# Tuning an antibody Fv against a barstar protein

The target is the barstar barnase inhibitor of Mucilaginibacter gotjawali: MEMNRIRFEETPRLYNPSLAFVAHLSGVTNKETLLSTLCKELKFPNYFGFNWDALYDLLRDFDWIKERRIVLVHDTLPILDYENLYTYVEILYDSVYDWKDDENHYLEVVFPKDCESIVKEILDNKINPAL

The starting binder is an antibody Fv: VH: EVQLVESGGGLVQPGGSLRLSCAASGFTISSYRMHWVRQAPGKGLEWVASISLDLDSIYYADSVKGRFTISADTSKNTAYLQMNSLRAEDTAVYYCARFGLKVIGGGITYSAYWGQGTLVTVSS VL: DIQMTQSPSSLSASVGDRVTITCRASQSISSFLAWYQQKPGKAPKLLIYSADTLESGVPSRFSGSRSGTDFTLTISSLQPEDFATYYCQQIFNGKQPTTFGQGTKVEIK

This is the structural model for those sequences.
């Protein structure tokens, strides 16, 4: 059975499942603010390097979070250039599906419903590249 | 106001080298992917290279790979194209450009800014 | 790499004519395609992006459309200022470098 760990919600700010660590992001308008907001809401340790590689590593760690289920909710889609949004969505996809069933955590990601088409376009290019 | 100004074109012999500059104003080049596009006399547009400092990402067209090097200097807000081992078929007007898709609220906008070009002539 | 095949390479038309230019991608590029106009000695000017979205300040006689990997630029009633060369561009879609079609020269009949 394939788990749907990437979800699209009409009202993301109201998506607060119980028995989970839930982080909400909103009002992000650039890469710097994205990384600082993620650091704050996911409680990243002080050694976070504020770059894509550092984000990639920490989304596969979560040792500082006690809950097994970790949910990252985008109340609004970050306003980014397409290349940075693509990179961010790729990192999230890889992080969601790199967690194995027998590990201490798993990651779920939520996007606003009205952003479904652009996010799915990126995911389709990632999963089914043009060759 | 976004502006791109190319310089450094000129006449060079086959096998020679030349460095093109693209001085940017109205934005910070570290935040956008910069492109070089060339157009041989009477011919179409050919993409050459791009750099994104933000993404630590560089691409080259196969026709120039190994001979051309794209770079940027954030302190001068300037992109460069180092052209080595020049050939007659490299003769073209070279444009600097900033192309970018931006996603806002699930919608997409696109911008394209071009310089006026600098002529490179490779001739014996 | 994605190849953009543009046709025709040139056409002759009169003021008031409907002009159609096509561009075919060698594989799916979704709607990540732009159209440019270029006049001699000038840099290209963006007309349309995302296959069918008209750039601000571009006259409404210009339109774009997509059917699968086939893209069309239409000028509904050609004006004297529209005699130029037109290019399609595959816009960067996250994995592929940008590429241009070969161009279409629109000449006065």
């Amino acid at each position: 059975m394939e788990m749907n760990r990437i979800r699209f919600e009409e009202t993301p700010r109201l998506y607060n499942p119980s028995l989970a660590f839930v982080a909400h992001l909103s009002g992000v308008t650039n890469k710097e603010t994205l990384l600082s907001t993620l650091c704050k809401e996911l409680k990243f340790p002080n050694y976070f390097g504020f770059n894509w590689d550092a984000l990639y590593d920490l989304l596969r760690d979560f040792d500082w979070i006690k809950e097994r289920r970790i949910v990252l909710v985008h109340d609004t889609l970050p306003i980014l250039d397409y290349e940075n949004l693509y990179t961010y969505v790729e990192i999230l996809y890889d992080s969601v599906y790199d967690w194995k069933d027998d590990e201490n955590h798993y990651l779920e990601v939520v996007f606003p419903k009205d952003c479904e088409s652009i996010v799915k376009e990126i995911l389709d290019n990632k999963i089914n590249p043009a060759l | 106001e976004v502006q791109l100004v190319e310089s450094g074109g000129g006449l060079v012999q086959p096998g020679g080298s030349l460095r093109l500059s693209c001085a940017a104003s109205g934005f910070t080049i570290s935040s956008y992917r910069m492109h070089w596009v060339r157009q041989a006399p009477g011919k179409g547009l050919e993409w050459v290279a791009s750099i994104s400092l933000d993404l630590d990402s560089i691409y080259y067209a196969d026709s120039v790979k190994g001979r051309f090097t794209i770079s940027a200097d954030t302190s001068k807000n300037t992109a460069y194209l180092q052209m080595n081992s020049l050939r007659a078929e490299d003769t073209a007007v070279y444009y600097c450009a900033r192309f970018g898709l931006k996603v806002i609220g699930g919608g997409i906008t696109y911008s394209a800014y071009w310089g006026q070009g600098t002529l490179v002539t490779v001739s014996s | 790499d994605i190849q953009m095949t543009q046709s025709p390479s040139s056409l002759s038309a009169s003021v008031g004519d409907r002009v159609t230019i096509t561009c075919r991608a060698s594989q799916s590029i979704s709607s990540f395609l732009a159209w440019y106009q270029q006049k001699p000695g000038k840099a290209p000017k963006l007309l349309i992006y995302s296959a069918d979205t008209l750039e601000s300040g571009v006259p409404s006689r210009f339109s774009g459309s997509r059917s699968g990997t086939d893209f069309t630029l239409t000028i509904s009633s050609l004006q004297p200022e529209d005699f130029a060369t037109y290019y399609c561009q595959q816009i960067f879609n996250g994995k592929q470098p940008t590429t241009f079609g070969q161009g279409t020269k629109v000449e006065i009949k």

Residues are numbered sequentially along each chain, not by an antibody scheme. Every structure and binding outcome here is a computational prediction, and none comes from an assay.

The site is mostly helical and rich in acidic residues. It centres on target Ile79 to Glu90, flanked by Lys31 and the stretch from Asp114 to Asn125. VH lies over Lys31 and the loop around Leu80, while VL meets Tyr86, Glu90 and Glu121; both reach Tyr82 and Glu83. Each trial makes replacements in the template, the best design so far, and is compared with it.

Trial 1. VH R33K + VL S30Y. VH Arg33 packs against target Glu83 and forms a salt bridge with it, while VL Ser30 hydrogen-bonds to target Glu121. The variant is far less likely to bind, by the model, and the template stays. No reliable complex emerges. Lysine keeps the charge but lacks arginine's flat, multi-donor guanidinium group, which may matter, though the two replacements cannot be separated.

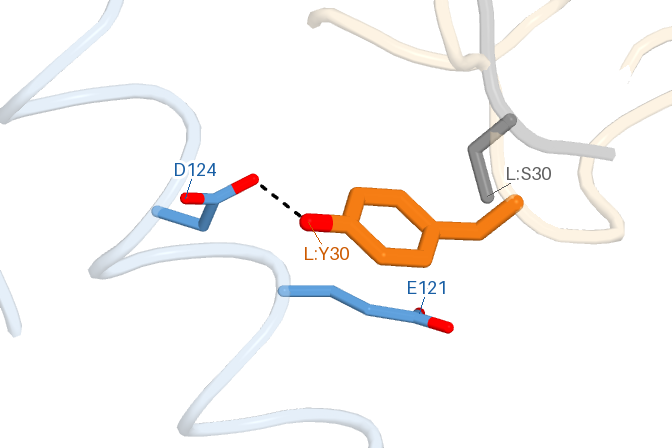
VL S30Y beside target Glu121 and Asp124, with the old side chain gray, the new one orange and target residues blue. In every panel, a dashed line is a polar contact in that particular model; the discussion ignores those that don't recur across predictions.

Trial 2. VH L101Y + VL F32N. VH Leu101 makes a backbone-to-backbone hydrogen bond with target Tyr82 and packs on it; VL Phe32 rests on that tyrosine and on target Glu121. A much weaker binder is expected, so neither replacement is kept. The model cannot place it with confidence. Altering two neighbours of Tyr82 together may spoil the fit around its ring.

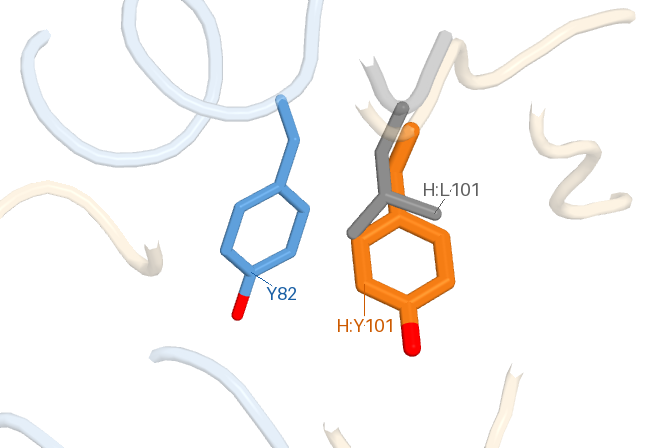
VH L101Y and target Tyr82.

Trial 3. VH G105A + VH G106F. Both glycines sit in CDR-H3, the first grazing target Cys115 and the second Asp114, Cys115 and Ile118. By the model, binding becomes less likely, and the template stands. The variant's placement is uncertain. Phenylalanine may be too bulky here, or the loop may need a backbone shape that glycine allows.

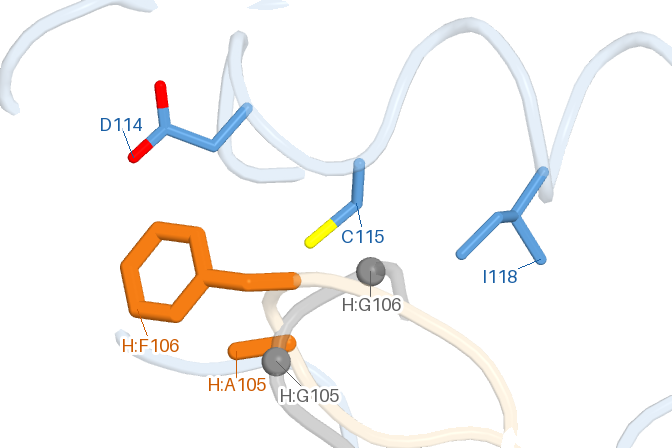
VH G105A + VH G106F near target Asp114, Cys115 and Ile118.

Trial 4. VH R33N + VH G105A. Arg33 is the salt-bridge partner of target Glu83, and Gly105 only brushes target Cys115. This pair is expected to bind much more weakly and is dropped. There is no dependable structure to inspect. Short, neutral asparagine cannot make the salt bridge, but G105A could contribute too.

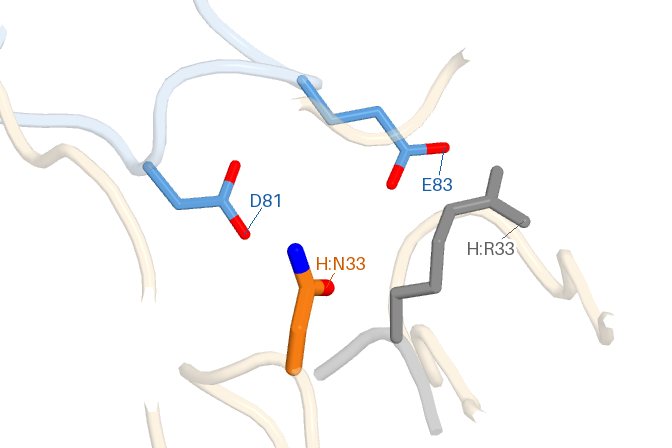
VH R33N with target Asp81 and Glu83.

Trial 5. VH L101H + VL G94S. VH Leu101 holds target Tyr82 through backbone and side chain, while VL Gly94 lightly touches target Tyr82 and Tyr86. The model makes this variant less likely to bind, leaving the template unchanged. His101 keeps the backbone bond but not the packing, and Ser94 packs on target Glu83. VH Asp54 loses its salt bridge with target Lys31, and VL Phe32 its packing on Glu121. These losses plausibly outweigh the new contact.

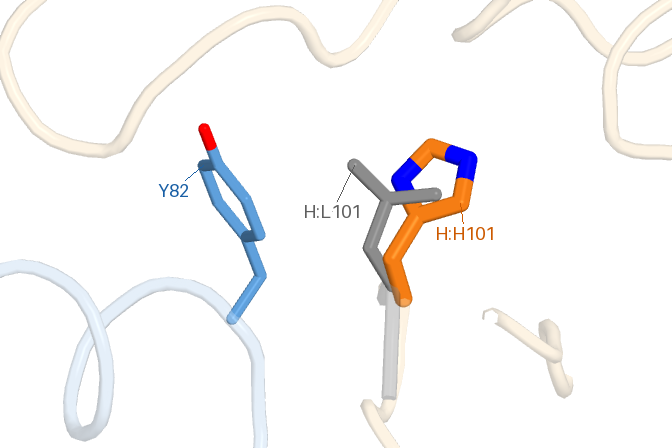
VH L101H next to target Tyr82.

Trial 6. VH G106A + VL K95R. VH Gly106 skims target Asp114, Cys115 and Ile118. VL Lys95, in CDR-L3, packs on target Tyr86 and forms a salt bridge with Glu90. The result is expected to be a stronger binder and becomes the template. Arg95 keeps both contacts and adds a hydrogen bond to target Thr87, while Ala106 just touches Asp114 and Cys115. Arginine's ability to donate several hydrogen bonds is a plausible explanation, although alanine may also help by stiffening its loop.

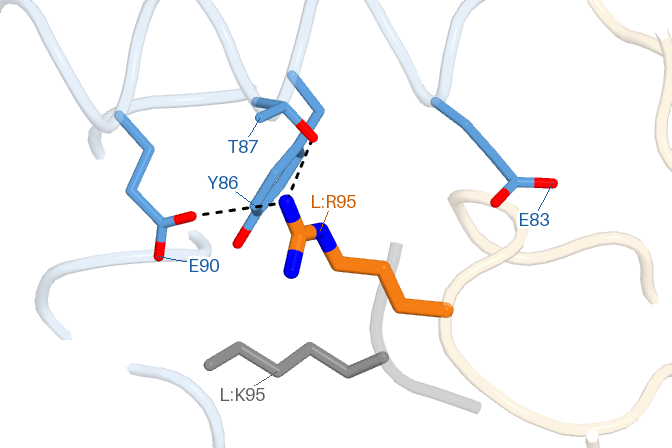
VL K95R among target Glu83, Tyr86, Thr87 and Glu90, with the earlier binder superposed on the variant's pose.

Trial 7. VH I104G + VH A106G. Ile104 packs against target Ile79, and Ala106 has only glancing contact with target Asp114 and Cys115. Predicted binding is much weaker, so the template holds. No trustworthy pose is found. Glycine at 104 removes a hydrophobic side chain, and the resulting run of four glycines probably makes CDR-H3 costly to order on binding.

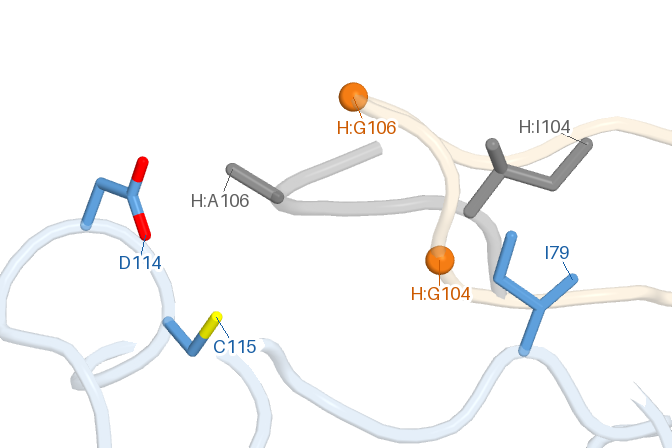
VH I104G + VH A106G with target Ile79, Asp114 and Cys115.

Trial 8. VL S30Y + VL F32K. In CDR-L1, Ser30 hydrogen-bonds to target Glu121, and Phe32 packs on target Tyr82 and Glu121. This variant is more likely to bind, by the model, and takes over as the template. Tyr30 packs on Glu121 and hydrogen-bonds to target Asp124. Lys32 still packs on Tyr82 and adds a salt bridge with Glu121, so the pair seems well matched to this acidic helix. That apparently offsets changes at VH Asp54, which stops packing on target Lys31 and lies near the like-charged Asp81. S30Y also appears in trial 1, so its value may depend on its partner, or R33K may have masked it.

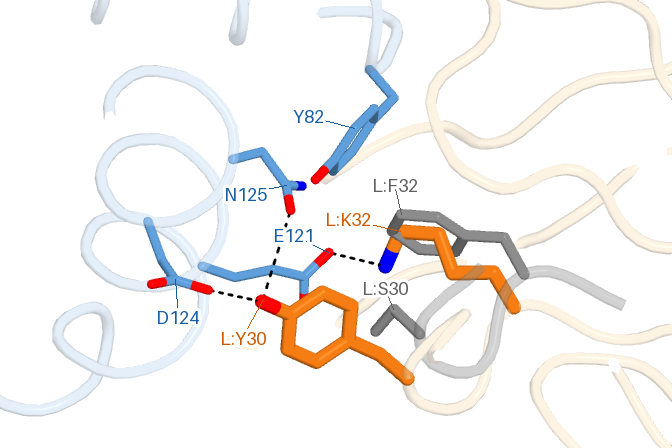
VL S30Y + VL F32K facing target Tyr82, Glu121, Asp124 and Asn125.

Trial 9. VH L55V + VL Y30Q. In the template, VH Leu55 packs on target Glu83 and Asn84, and VL Tyr30 engages target Glu121 and Asp124. The expected binder is far weaker and is set aside. Val55 reaches only Glu83, though VH Asp54 now packs on Asn84. Gln30 still packs on Glu121 but hydrogen-bonds to target Asn125 instead of Asp124. Both side chains are smaller and may cover their sites less well.

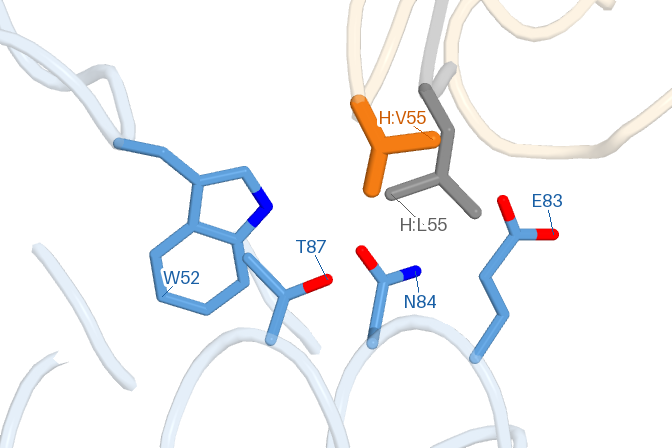
VH L55V amid target Trp52, Glu83, Asn84 and Thr87.

Trial 10. VH D54R + VH L101F. Asp54 has a salt bridge and a backbone hydrogen bond with target Lys31, hydrogen-bonds to Asn84 and sits near Asp81. Leu101 bonds to the backbone of target Tyr82. The model finds binding far less likely, and the template remains. The pose is unresolved. Arginine could relieve repulsion from Asp81 but would put a positive charge beside Lys31; phenylalanine may also crowd Tyr82.

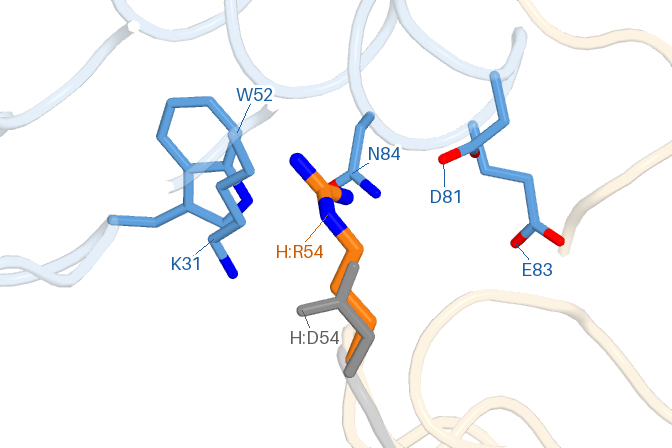
VH D54R with target Lys31, Trp52, Asp81, Glu83 and Asn84, the variant superposed on the template's pose.

Trial 11. VH S31R + VH I104S. Ser31, in CDR-H1, has no consistent target contact, whereas Ile104 packs on target Ile79. A far weaker binder is predicted, and neither replacement carries forward. Arg31 merely brushes target Asn30, and Ser104 hardly meets Ile79. VL Phe92 gains packing on target Glu83, but VL Asn93 loses its packing on Tyr86 and VL Arg95 its bond to Thr87. Together with trial 7, this suggests that VH 104 needs hydrophobic bulk.

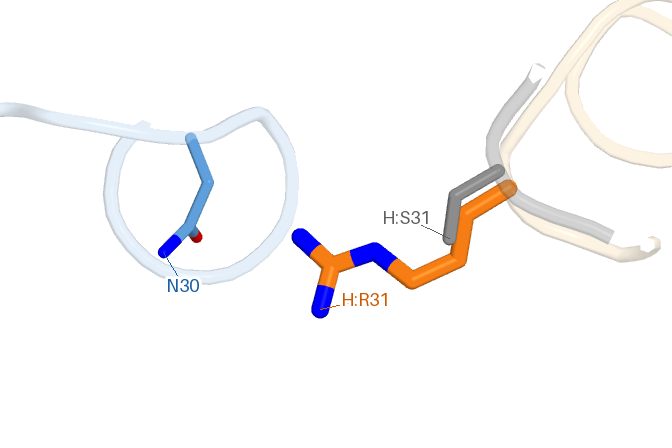
VH S31R and target Asn30.

Trial 12. VH S31R + VH D54E. Ser31 makes no lasting contact, and Asp54 pairs with target Lys31 and Asn84, close to Asp81. Binding is much less likely, by the model, so the template is retained. Arg31 forms a salt bridge with target Glu32. Glu54 keeps the hydrogen bonds and packs on Lys31, but loses the salt bridge and lies near both Glu32 and Asp81. One extra methylene seems to carry the charge into less favorable surroundings.

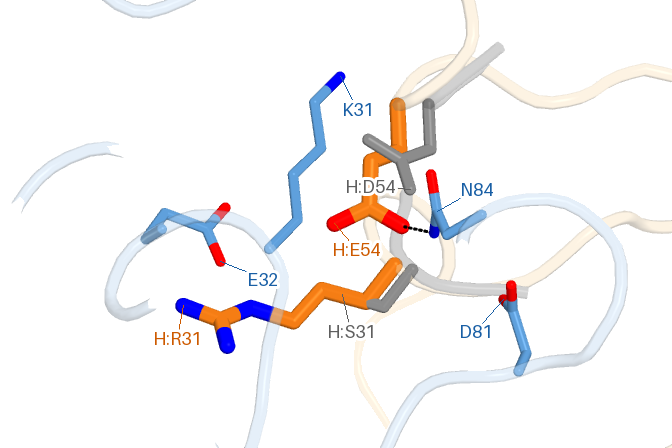
VH S31R + VH D54E around target Lys31, Glu32, Asp81 and Asn84.

Trial 13. VL Y30K + VL R95G. Tyr30 contacts target Glu121 and Asp124, while Arg95 engages target Tyr86, Thr87 and Glu90. The variant is expected to be a much weaker binder and is discarded. The Fv shifts, leaving Lys30 grazing target Asp63 and Gly95 grazing Tyr47, Gly49 and Ala54. VH Asp54 loses its bond to target Asn84, and VL Asn93 its packing on Tyr86. Removing two anchors together probably lets the binder slip from its site.

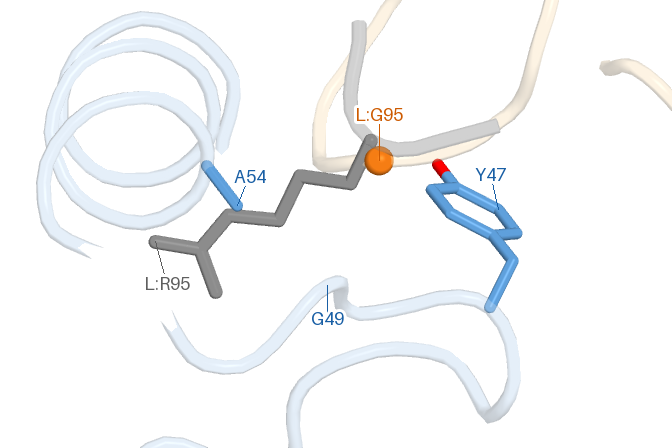
VL R95G with target Tyr47, Gly49 and Ala54, the template superposed on the variant's pose.

Trial 14. VH R33Y + VL Y30S. VH Arg33 forms the salt bridge to target Glu83, and VL Tyr30 spans target Glu121 and Asp124. By the model, this combination is far less likely to bind; the template is unchanged. No convincing complex forms. Tyrosine cannot supply arginine's charge, and serine probably falls short of Asp124, so either could be responsible.

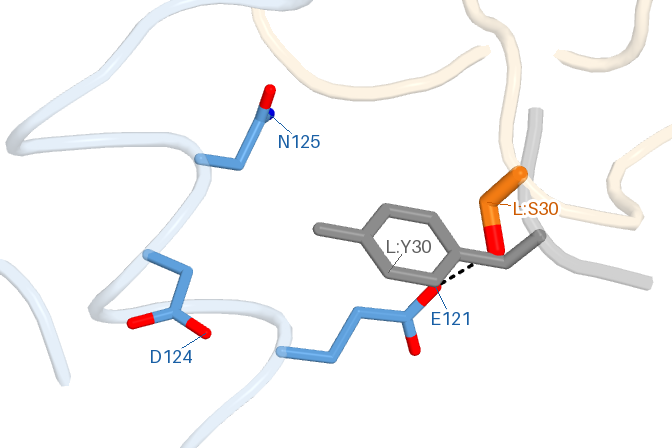
VL Y30S beside target Glu121, Asp124 and Asn125.

Trial 15. VH K102L + VH V103I. Lys102 packs on target Asp81. Val103 bonds to the backbone of target Leu80 and nestles against Tyr82, Leu85 and Ile118. Much weaker binding is expected, and the pair is not adopted. Leu102 packs on target Ile79 and Leu80 instead of Asp81, while Ile103 keeps the backbone bond but loses Ile118. Contacts of VH Asp54 and Leu55 also rearrange. The pocket may fit valine closely, and losing a positive charge near acidic residues may add to the cost.

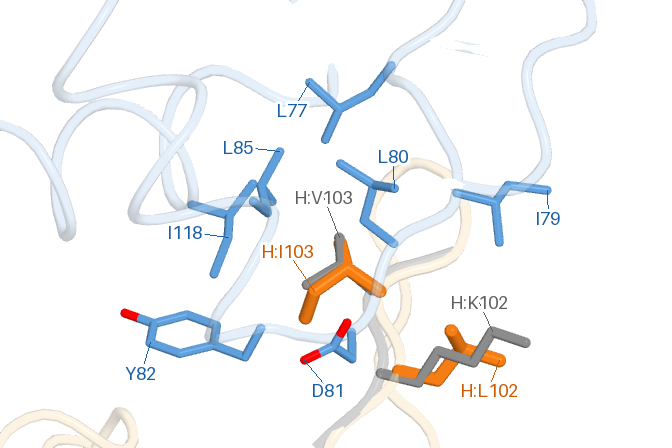
VH K102L + VH V103I against target Leu77, Ile79, Leu80, Asp81, Tyr82, Leu85 and Ile118.

Trial 16. VL Q27W + VL Y30H. Gln27 lightly touches target Ala130 and Leu131; Tyr30 packs on target Glu121 and hydrogen-bonds to Asp124. The model rates the variant far less likely to bind, and the template stays. Trp27 packs on target Pro129 and Ala130, and VL Ile2 also reaches Ala130. His30 packs on Glu121 and Asp124 and hydrogen-bonds to Asp124 and Asn125. VL Arg95 loses its bond to target Thr87, but the contacts do not explain so large a drop.

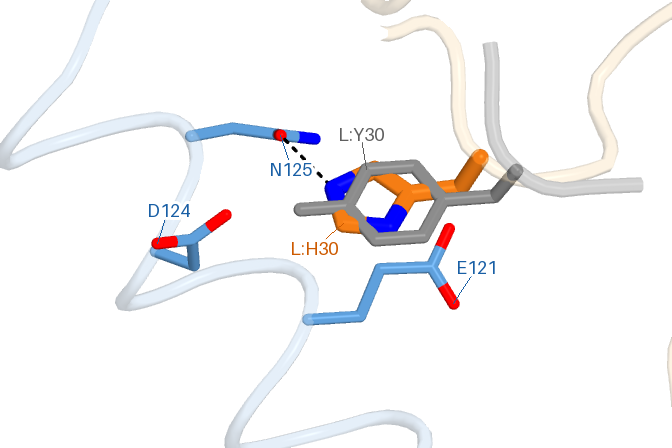
VL Y30H with target Glu121, Asp124 and Asn125.

The best design is the template from trial 8, carrying VH G106A + VL S30Y + VL F32K + VL K95R. It is expected to be a much stronger binder than the start, although its predicted interface is only moderately confident.

Its sequence is: VH: EVQLVESGGGLVQPGGSLRLSCAASGFTISSYRMHWVRQAPGKGLEWVASISLDLDSIYYADSVKGRFTISADTSKNTAYLQMNSLRAEDTAVYYCARFGLKVIGAGITYSAYWGQGTLVTVSS VL: DIQMTQSPSSLSASVGDRVTITCRASQSIYSKLAWYQQKPGKAPKLLIYSADTLESGVPSRFSGSRSGTDFTLTISSLQPEDFATYYCQQIFNGRQPTTFGQGTKVEIK

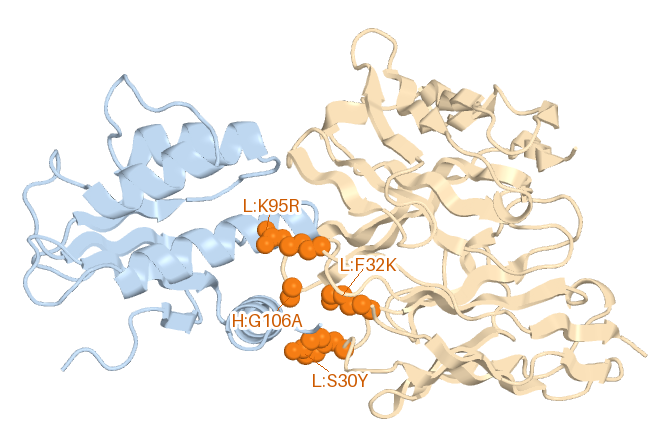
The whole final complex, with the target pale blue, the binder pale orange and side chains that differ from the start as orange spheres.

What does this target want? Because replacements come in pairs, preferences at single positions are inferences. The predictions favor positive charges facing its glutamates: arginine at VH 33 for Glu83, arginine at VL 95 for Glu90 and neighbouring Thr87, and lysine at VL 32 for Glu121, alongside a tyrosine at VL 30 that reaches Asp124. Target Lys31 and Asn84 appear to suit the short aspartate at VH 54, with VH Leu55 packing nearby.

In CDR-H3, the predictions favor backbone hydrogen bonds from VH Leu101 and Val103 to target Tyr82 and Leu80. The accompanying side chains are lysine at VH 102 beside target Asp81, valine at 103 against Leu85 and Ile118, isoleucine at 104 on Ile79, and small residues at 105 and 106.

The model argues against aromatic rings at VH 101 or 106, shrinking VH 104, lengthening or reversing the charge at VH 54, and giving up either anchoring arginine. New contacts at the rim, from VH 31 or VL 27, bring no predicted gain in the pairs tried.